The starting design was a 116-residue nanobody, modelled against a cupin type-2 domain-containing protein from unclassified Betaproteobacteria.

Target: MAKIVNTYDVPRLYSQNDGRFRYEAVKENVLGLKNICGEIVVYPPGSSGASHKHIGTEHLFYITEGRGTIYIDDQPQEVKAGDFIAVFDGERHWFKNHTQETFAFLELFAPVKYQSIWDNPDLK

Starting binder: EVQLQASGGGLVQAGGSLRLSCAASRSISNFYLSGWYRQAPGKQRELVASINDYGITVYPDSVKGRFAISRDNAENTVYLQMNSLKPEDTAVYYCNTFGRRHRLFWGQGTQVTVSS

Here is the predicted structure of the unmutated complex.
């Protein structure tokens, strides 16, 4: 049976170190999906994530709001609302919001079984 | 739809204190994350404090232990207490908040000048 959930009815979860927050809407216990997981992530002005990679999964990002920079193997690329970004198995990546506006995106992973490896595990 | 008024800036001697206020035009009880940022001439605007709706705060190392953010839902105001001020804290200070549907609202700046 199809399920519908609004992002803002999903609990907001906060990153511990940087003010980023997320809505983990694409999960089995929310939408019943078994092979895809994901979330909306919101980056306040000036925030950044930590560099990491995933083993055993591919990422799809869709930028929903604003502008920011993705770093893929430390090479920057500017991205904006409407952009799709594919990050493949083993590619290091992280985002930064250099702007004074909201930067937000949908992040999807498939398959759901994967390993995350952080360059600095204290910052994950 | 939400207006933020930052105030409380001024000139202060090094080692002194200031308290900045960010007053909202509507109830802040639905605000998810509020922050204070500063921008010195020729520099990028940078976060100096944030507080979420659970009361969890974040500070960069440059101000940790000297600055304290708080919120008062009854007054619809977010405060920044700045102690042990240094000349390098001189900047225009801006507040912001994330409201419903993570809409971001900025206040106008208030100047803080710390003389040696």
């Amino acid at each position: 049976m199809a399920k519908i959930v609004n992002t803002y009815d999903v609990p907001r979860l906060y990153s511990q170190n940087d003010g980023r927050f997320r809505y983990e809407a694409v999960k089995e216990n929310v939408l019943g999906l078994k092979n895809i997981c994901g979330e909306i992530v919101v980056y306040p002005p000036g925030s950044s994530g930590a560099s990491h990679k995933h083993i055993g999964t591919e990422h799809l990002f869709y930028i929903t709001e604003g502008r920011g920079t993705i770093y893929i193997d430390d090479q920057p690329q500017e991205v904006k609302a409407g952009d799709f970004i594919a990050v493949f198995d083993g590619e290091r990546h992280w985002f930064k919001n250099h702007t004074q506006e909201t930067f937000a995106f949908l992040e999807l992973f498939a398959p759901v079984k994967y390993q995350s490896i952080w360059d600095n595990p204290d910052l994950k | 739809e939400v207006q933020l008024q930052a105030s409380g800036g001024g000139l202060v001697q090094a080692g002194g204190s200031l308290r900045l206020s960010c007053a909202a035009s509507r109830s802040i009880s639905n605000f998810y994350l509020s922050g204070w940022y500063r921008q010195a001439p020729g520099k990028q605007r940078e976060l100096v404090a944030s507080i979420n709706d659970y009361g969890i705060t974040v500070y960069p190392d440059s101000v940790k232990g000297r600055f304290a953010i708080s919120r008062d839902n009854a007054e619809n105001t977010v405060y920044l207490q700045m102690n042990s001020l240094k000349p390098e804290d001189t900047a225009v200070y801006y507040c912001n908040t994330f409201g419903r549907r993570h809409r971001l609202f900025w206040g106008q700046g208030t100047q803080v000048t710390v003389s040696s």

Residues are numbered sequentially along each chain, not by an antibody scheme. The binder's CDR1 and CDR2 lay along the target loop from Arg12 to Gly19. CDR3 reached target Tyr8, Phe21, Val42, Pro44 and Pro45, while framework residues Tyr37, Arg45 and Trp106 met the target around Pro45 and Gln100.

All structures and binding outcomes here were computed, not measured. Each round changed the parent, meaning the best binder design so far.

## Round 1: Leu104Phe

Leu104 in CDR3 rested against target Pro45 and Glu101. If phenylalanine was introduced there, the prediction ran, binding would weaken greatly. The variant could not be placed reliably on the target, so a lack of room for the ring is only a possibility.

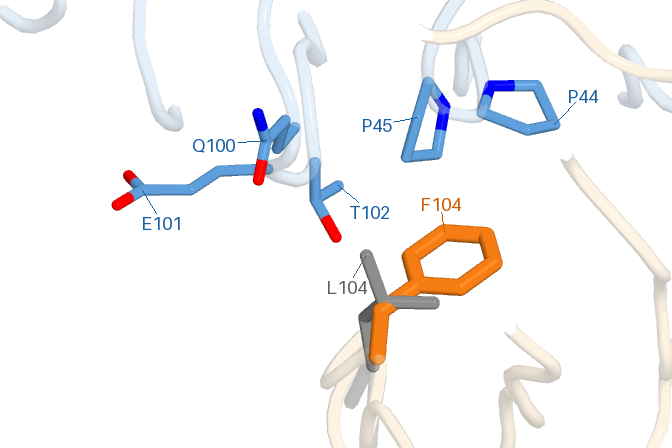
Leu104Phe beside target Pro45 and Glu101, with the old side chain gray, the new one orange and target residues blue. Here and below, any dashes link polar atoms that lie close in one sampled model; the text counts only contacts that most of the models share.

## Round 2: Asn52Leu

Asn52 in CDR2 lay against target Tyr14. After Asn52Leu, the predicted affinity was much lower. Leucine still touched that tyrosine, so the contacts did not explain the loss, though the site may prefer a polar amide.

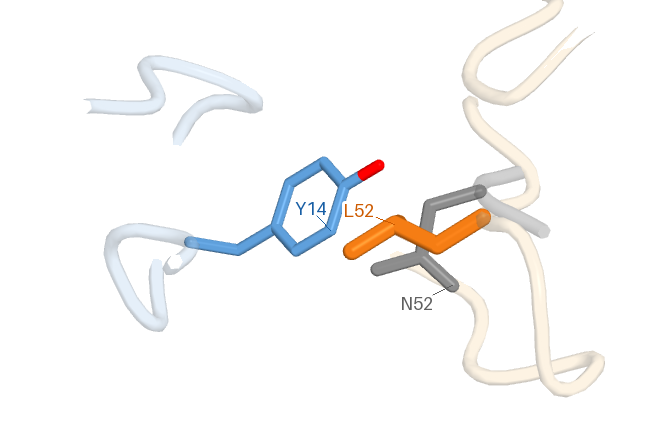
Asn52Leu beside target Tyr14.

## Round 3: Val58Ser

Val58 in CDR2, which touched target Asn17, became serine. The computed verdict was a roughly equivalent binder, and the parent was kept. Serine only grazed target Asn17, suggesting that this contact contributed little.

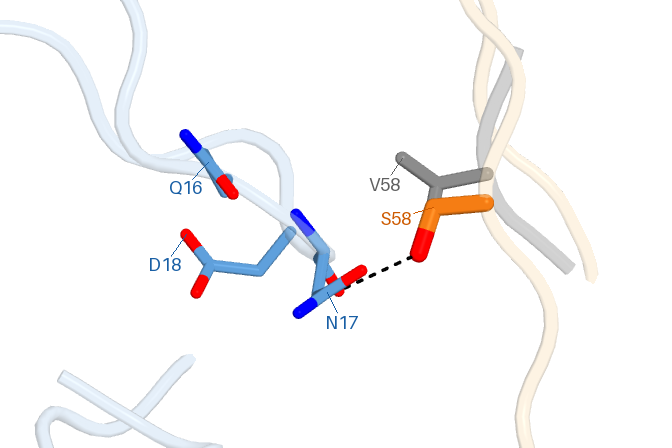
Val58Ser beside target Gln16, Asn17 and Asp18.

## Round 4: Changes in CDR2 and CDR3

Asn52Ser, Val58Ile, Phe98Ile and Leu104His came together. Asn52 and Val58 had touched target Tyr14 and Asn17, respectively. Phe98 had covered target Phe21, Pro44, Pro45 and Thr102, and Leu104 had met target Pro45 and Glu101. Far weaker binding was computed for the combination.

Ser52 kept its contact, and Ile58 added target Gln16. Ile98 retained only target Pro44, while His104 left Pro45 and hydrogen-bonded to target Glu101 and Thr102. Binder His102 traded its hydrogen bond to target Tyr8 for one to Tyr23. The new polar contacts may not have repaid the lost nonpolar packing, but no single change could be blamed.

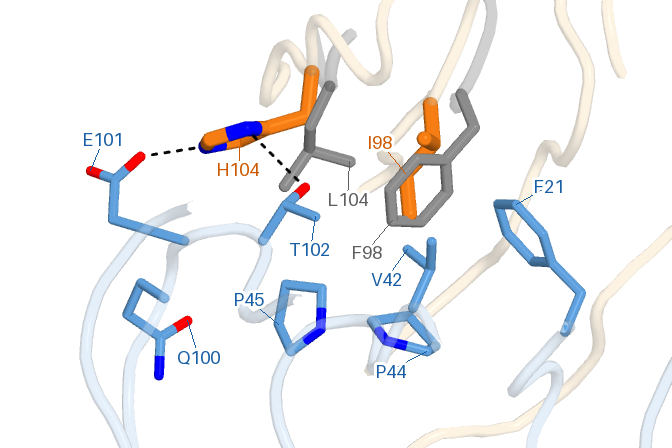
Phe98Ile and Leu104His near target Pro44, Pro45, Glu101 and Thr102.

## Round 5: Asn52Tyr and Tyr54Phe

Asn52 and Tyr54 both leaned on target Tyr14. Should they become tyrosine and phenylalanine, recognition of the target was expected to deteriorate. Both new rings met target Tyr14, and Tyr52 hydrogen-bonded to the target backbone at Ser15 and Gly19, but binder Val58 lost target Asn17. Extra hydrogen bonds need not help, since the groups forming them must first give up water.

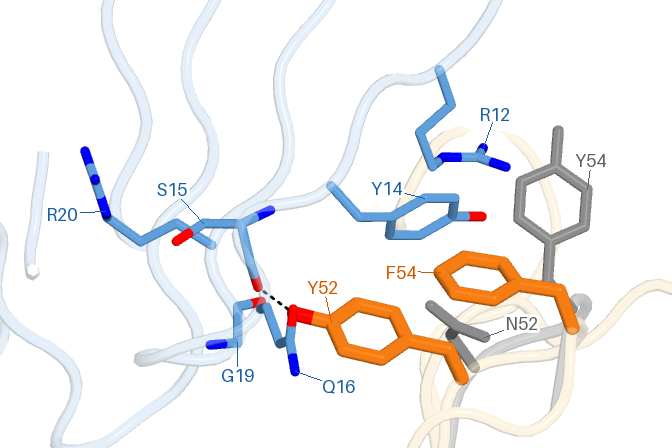
Asn52Tyr and Tyr54Phe near target Tyr14, Ser15 and Gly19.

## Round 6: Tyr32Trp and Arg101Val

Tyr32 in CDR1 lay against target Arg12 and made a backbone hydrogen bond to target Tyr14, while Arg101 in CDR3 touched target Tyr8. Carrying Tyr32Trp and Arg101Val, the nanobody was predicted to bind far more weakly than the parent. No dependable complex emerged to show which change was responsible.

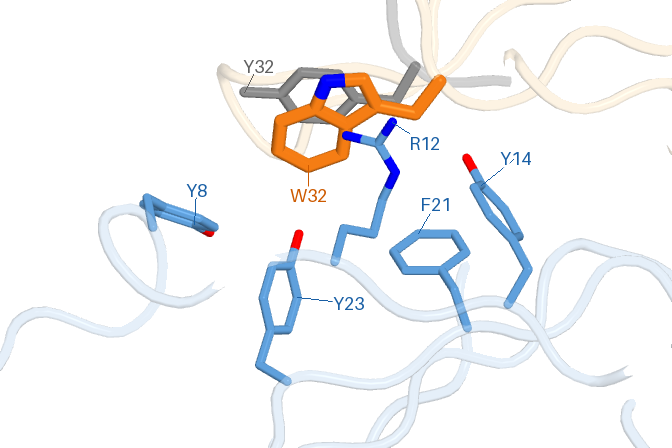
Tyr32Trp near target Arg12, Tyr14 and Phe21.

## Round 7: Changes in CDR1 and CDR2

This round combined Tyr32Leu, Asn52Leu, Asp53Asn and Tyr54Gly. All the old residues engaged target Tyr14. Tyr32 also touched target Arg12, with which Asp53 formed a salt bridge. If these changes were introduced, binding was expected to weaken sharply.

The variant's position on the target was uncertain. Asn52Leu had already been costly alone, and removing the charge at 53 and the ring at 54 plausibly added to the damage.

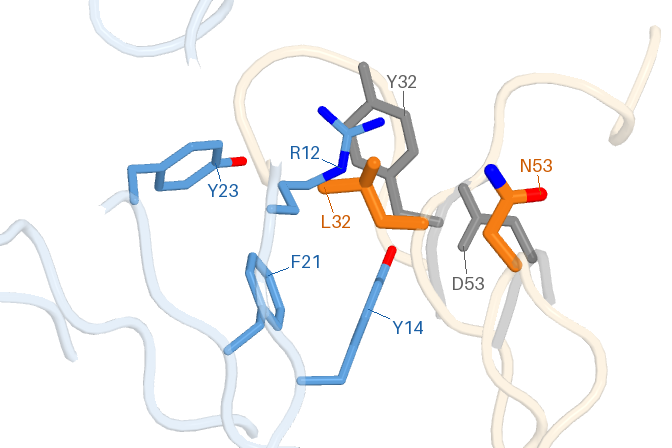
Tyr32Leu and Asp53Asn near target Arg12 and Tyr14.

## Round 8: Phe98Tyr and Arg101Ile

Phe98 sat among target Phe21, Pro44, Pro45 and Thr102, and Arg101 lay against target Tyr8. After Phe98Tyr and Arg101Ile, the modelled affinity was much lower, and no trustworthy arrangement was found. A hydroxyl may be unwelcome in that largely nonpolar patch, although the loss of arginine could also have mattered.

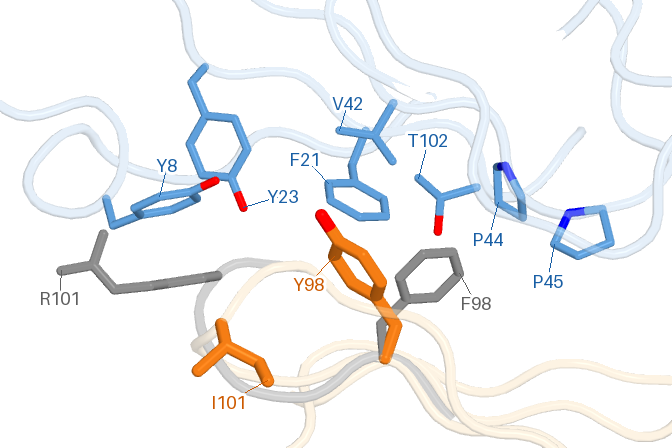
Phe98Tyr and Arg101Ile laid onto the parent's pose, near target Tyr8, Phe21 and Pro44.

## Round 9: Leu33Val

Leu33 in CDR1, which reached target Gly19, Phe21 and Pro44, was shortened to valine. The predicted verdict was an impaired binder. Valine touched target Tyr14 and Phe21 but lost Gly19 and Pro44, suggesting that leucine's length was needed to bridge the two target loops.

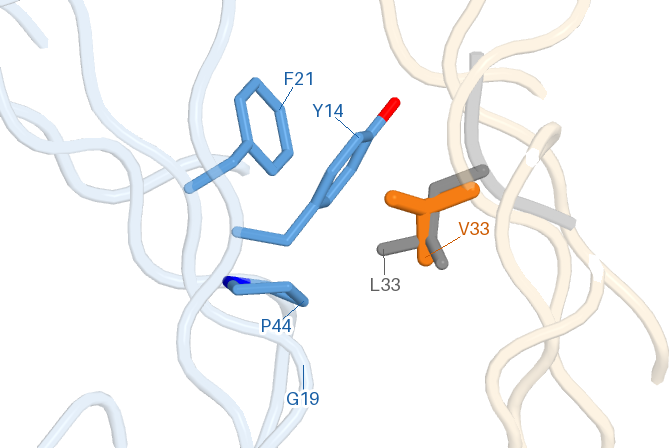
Leu33Val among target Tyr14, Gly19, Phe21 and Pro44.

## Round 10: Asn96Ile

Asn96, at the base of CDR3, only brushed target Pro45. The computation for Asn96Ile gave much weaker binding. Isoleucine made no lasting target contact. Elsewhere, binder Leu33 lost target Phe21, and binder His102 exchanged its hydrogen bond to target Tyr8 for bonds to Tyr23 and Thr102. These indirect shifts suggest that Asn96 helped shape the binding loops.

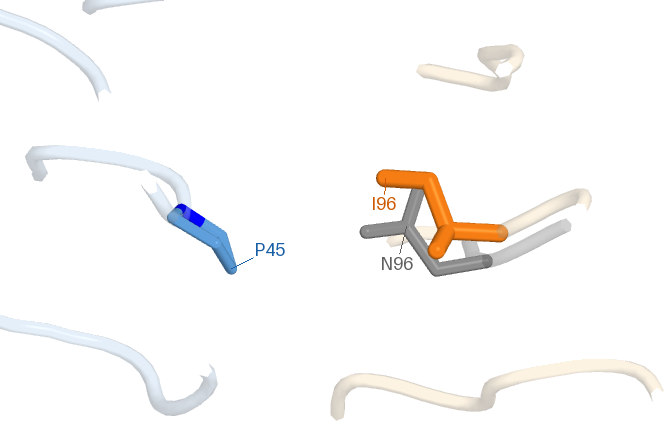
Asn96Ile near target Pro45.

## Round 11: Ile56Glu

Ile56 in CDR2 had no consistent contact with the target. Should it become glutamate, recognition was predicted to improve, and this variant became the parent. Glu56 only skimmed target Tyr14, so the contacts did not explain the gain. A charged side chain may simply have suited an exposed position better.

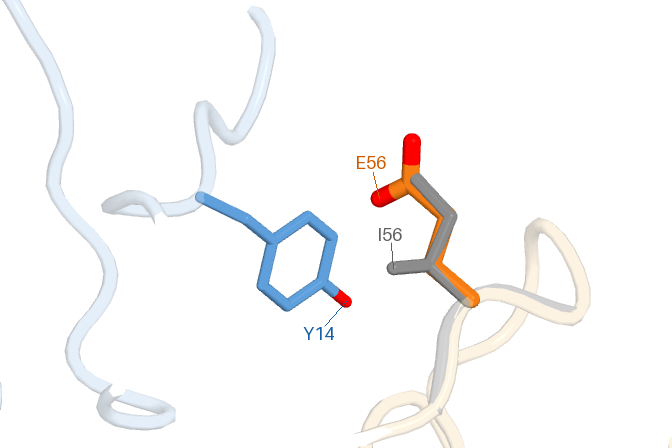
Ile56Glu near target Tyr14.

## Round 12: Arg101Trp and His102Ser

Arg101 touched target Tyr8. His102 hydrogen-bonded to target Tyr8 and Glu65 and nestled against Tyr8, Phe21 and Val42. Carrying Arg101Trp and His102Ser, the nanobody was predicted to bind much like the parent, which was retained.

Trp101 lay against target Tyr8 and made a backbone hydrogen bond to it. Ser102 kept target Phe21 and bonded to Tyr23, while binder Phe98 gained target Val42. Gains and losses may have cancelled.

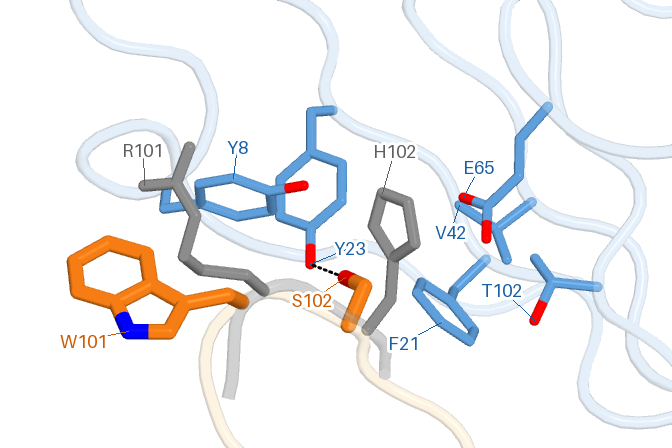
Arg101Trp and His102Ser near target Tyr8, Phe21, Tyr23 and Glu65.

## Round 13: Phe98Ile and Leu104Val

Phe98 covered target Phe21, Pro44, Pro45 and Thr102, and Leu104 met target Pro45 and Glu101. If Phe98Ile and Leu104Val were introduced, binding was expected to improve. Both were carried forward.

Ile98 touched only target Pro44, but Val104 kept leucine's partners and added target Thr102. Binder His102 gained packing with target Glu65 and a backbone hydrogen bond to Thr102, although binder Leu33 lost target Phe21. Smaller nonpolar side chains may have let CDR3 settle more closely. Phe98Ile had also appeared in round 4, so its company evidently mattered.

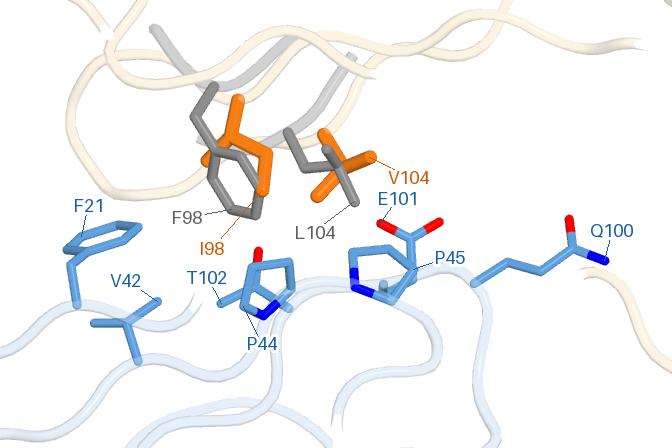
Phe98Ile and Leu104Val near target Pro44, Pro45, Glu101 and Thr102.

## Round 14: Tyr32Phe

Tyr32 now touched target Arg12 and Phe21, with its backbone still bonded to target Tyr14. Essentially unaltered binding was computed for Tyr32Phe, and the change was not kept. Phenylalanine preserved those contacts and added target Tyr8, so the hydroxyl appeared dispensable.

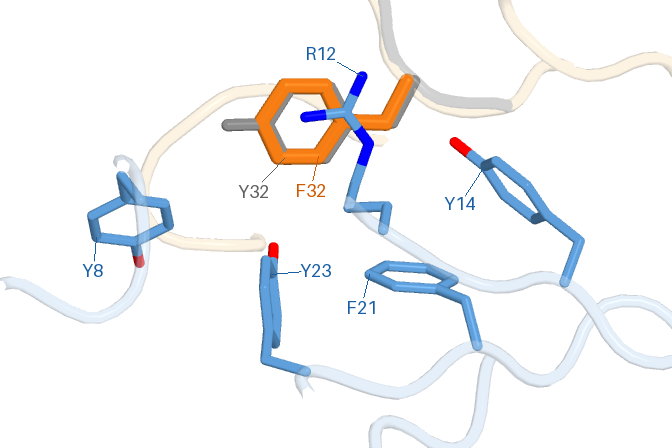
Tyr32Phe near target Tyr8, Arg12, Tyr14 and Phe21.

## Round 15: Changes in CDR1 and CDR2

Tyr32Leu, Ser34Leu, Asp53Glu and Gly55Asp were made together. Tyr32 engaged target Arg12, Tyr14 and Phe21, while Asp53 formed a salt bridge to target Arg12 and a hydrogen bond to Tyr14. Ser34 and Gly55 had no stable target partners. With these changes, recognition was predicted to improve, and the variant became the parent.

Leu32 kept tyrosine's contacts. Glu53 preserved both polar interactions and also lay against target Tyr14, perhaps through its extra methylene. Leu34 and Asp55 made no regular target contact. Binder Leu33 gained target Tyr14 and Phe21, while binder Arg100 came near the like-charged target Arg12. A closer fit around target Tyr14 is a plausible reason, but no change was isolated.

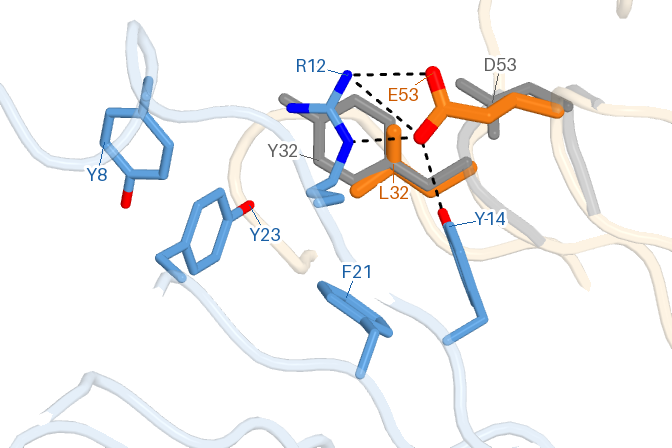
Tyr32Leu and Asp53Glu near target Arg12, Tyr14 and Phe21.

## Round 16: Ile98Asn and Arg100Tyr

Ile98 rested on target Pro44, and Arg100 sat near target Arg12. Carrying Ile98Asn and Arg100Tyr, the nanobody was modelled as a far weaker binder than the parent. Asn98 scarcely reached target Pro44 and Thr102, Tyr100 only grazed target Tyr8, and binder His102 lost its packing against target Glu65. Losing nonpolar contact at 98 may have outweighed any relief of charge repulsion, though Arg100 could have had a role of its own.

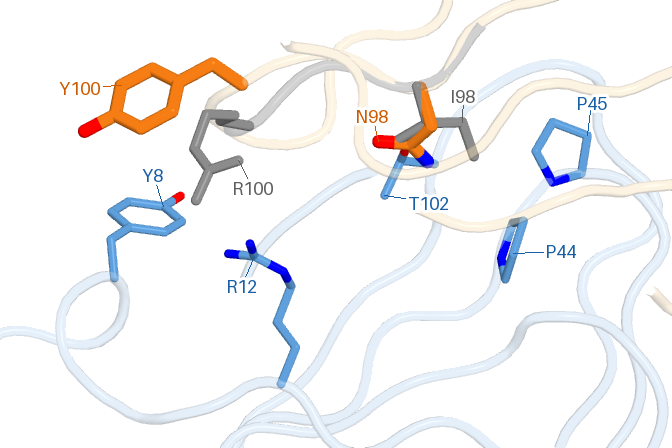
Ile98Asn and Arg100Tyr near target Tyr8, Arg12, Pro44 and Thr102.

## Round 17: Changes across the CDRs

This round combined Leu32Asp, Asn52Lys, Val58Ser and Asn96Ser. Leu32 engaged target Arg12, Tyr14 and Phe21, and Asn52 touched target Tyr14. Val58 met target Asn17 and Asp18, while Asn96 brushed target Pro45. After these changes, the predicted affinity was much lower.

No reliable placement was obtained. Earlier changes at 52 and 96 had fared poorly, and a carboxylate beside target Phe21 may also have been unfavorable.

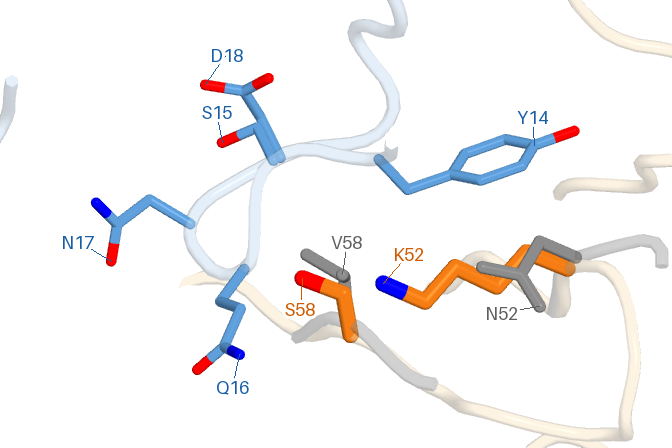
Val58Ser and Asn52Lys laid onto the parent's pose, near target Tyr14, Asn17 and Asp18.

## What the predictions favored

The best design came from round 15 and was predicted to bind far better than the start. It carried Tyr32Leu, Ser34Leu, Asp53Glu, Gly55Asp, Ile56Glu, Phe98Ile and Leu104Val, and its interface was modelled with confidence.

Final binder: EVQLQASGGGLVQAGGSLRLSCAASRSISNFLLLGWYRQAPGKQRELVASINEYDETVYPDSVKGRFAISRDNAENTVYLQMNSLKPEDTAVYYCNTIGRRHRVFWGQGTQVTVSS

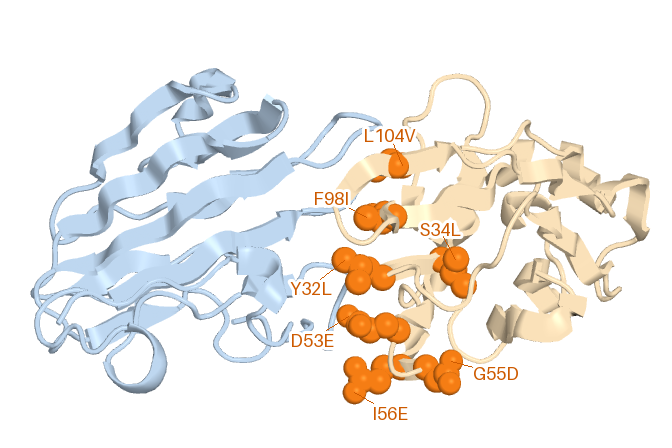
The whole final complex, with the target pale blue, the binder pale orange and side chains that differ from the start as orange spheres.

Around target Arg12 and Tyr14, the predictions favored an acidic side chain at binder position 53, with Asn52 and Tyr54 retained. Position 32 accepted tyrosine, phenylalanine or, alongside other changes, leucine. Position 33 preferred leucine's reach to valine's, and glutamate at 56 was the only change to help on its own.

Over target Pro44 and Pro45, they favored compact nonpolar residues, with isoleucine at 98 paired with valine at 104, beside the untested framework contacts of Tyr37, Arg45 and Trp106. Binder His102 engaged the target strands broadly but was replaceable by serine when Trp101 came with it, and position 58 tolerated serine.

The predictions argued against phenylalanine at 104, isoleucine in place of Asn96 and replacing Asn52. They also discouraged polar groups at 98, although that evidence came only from combined changes.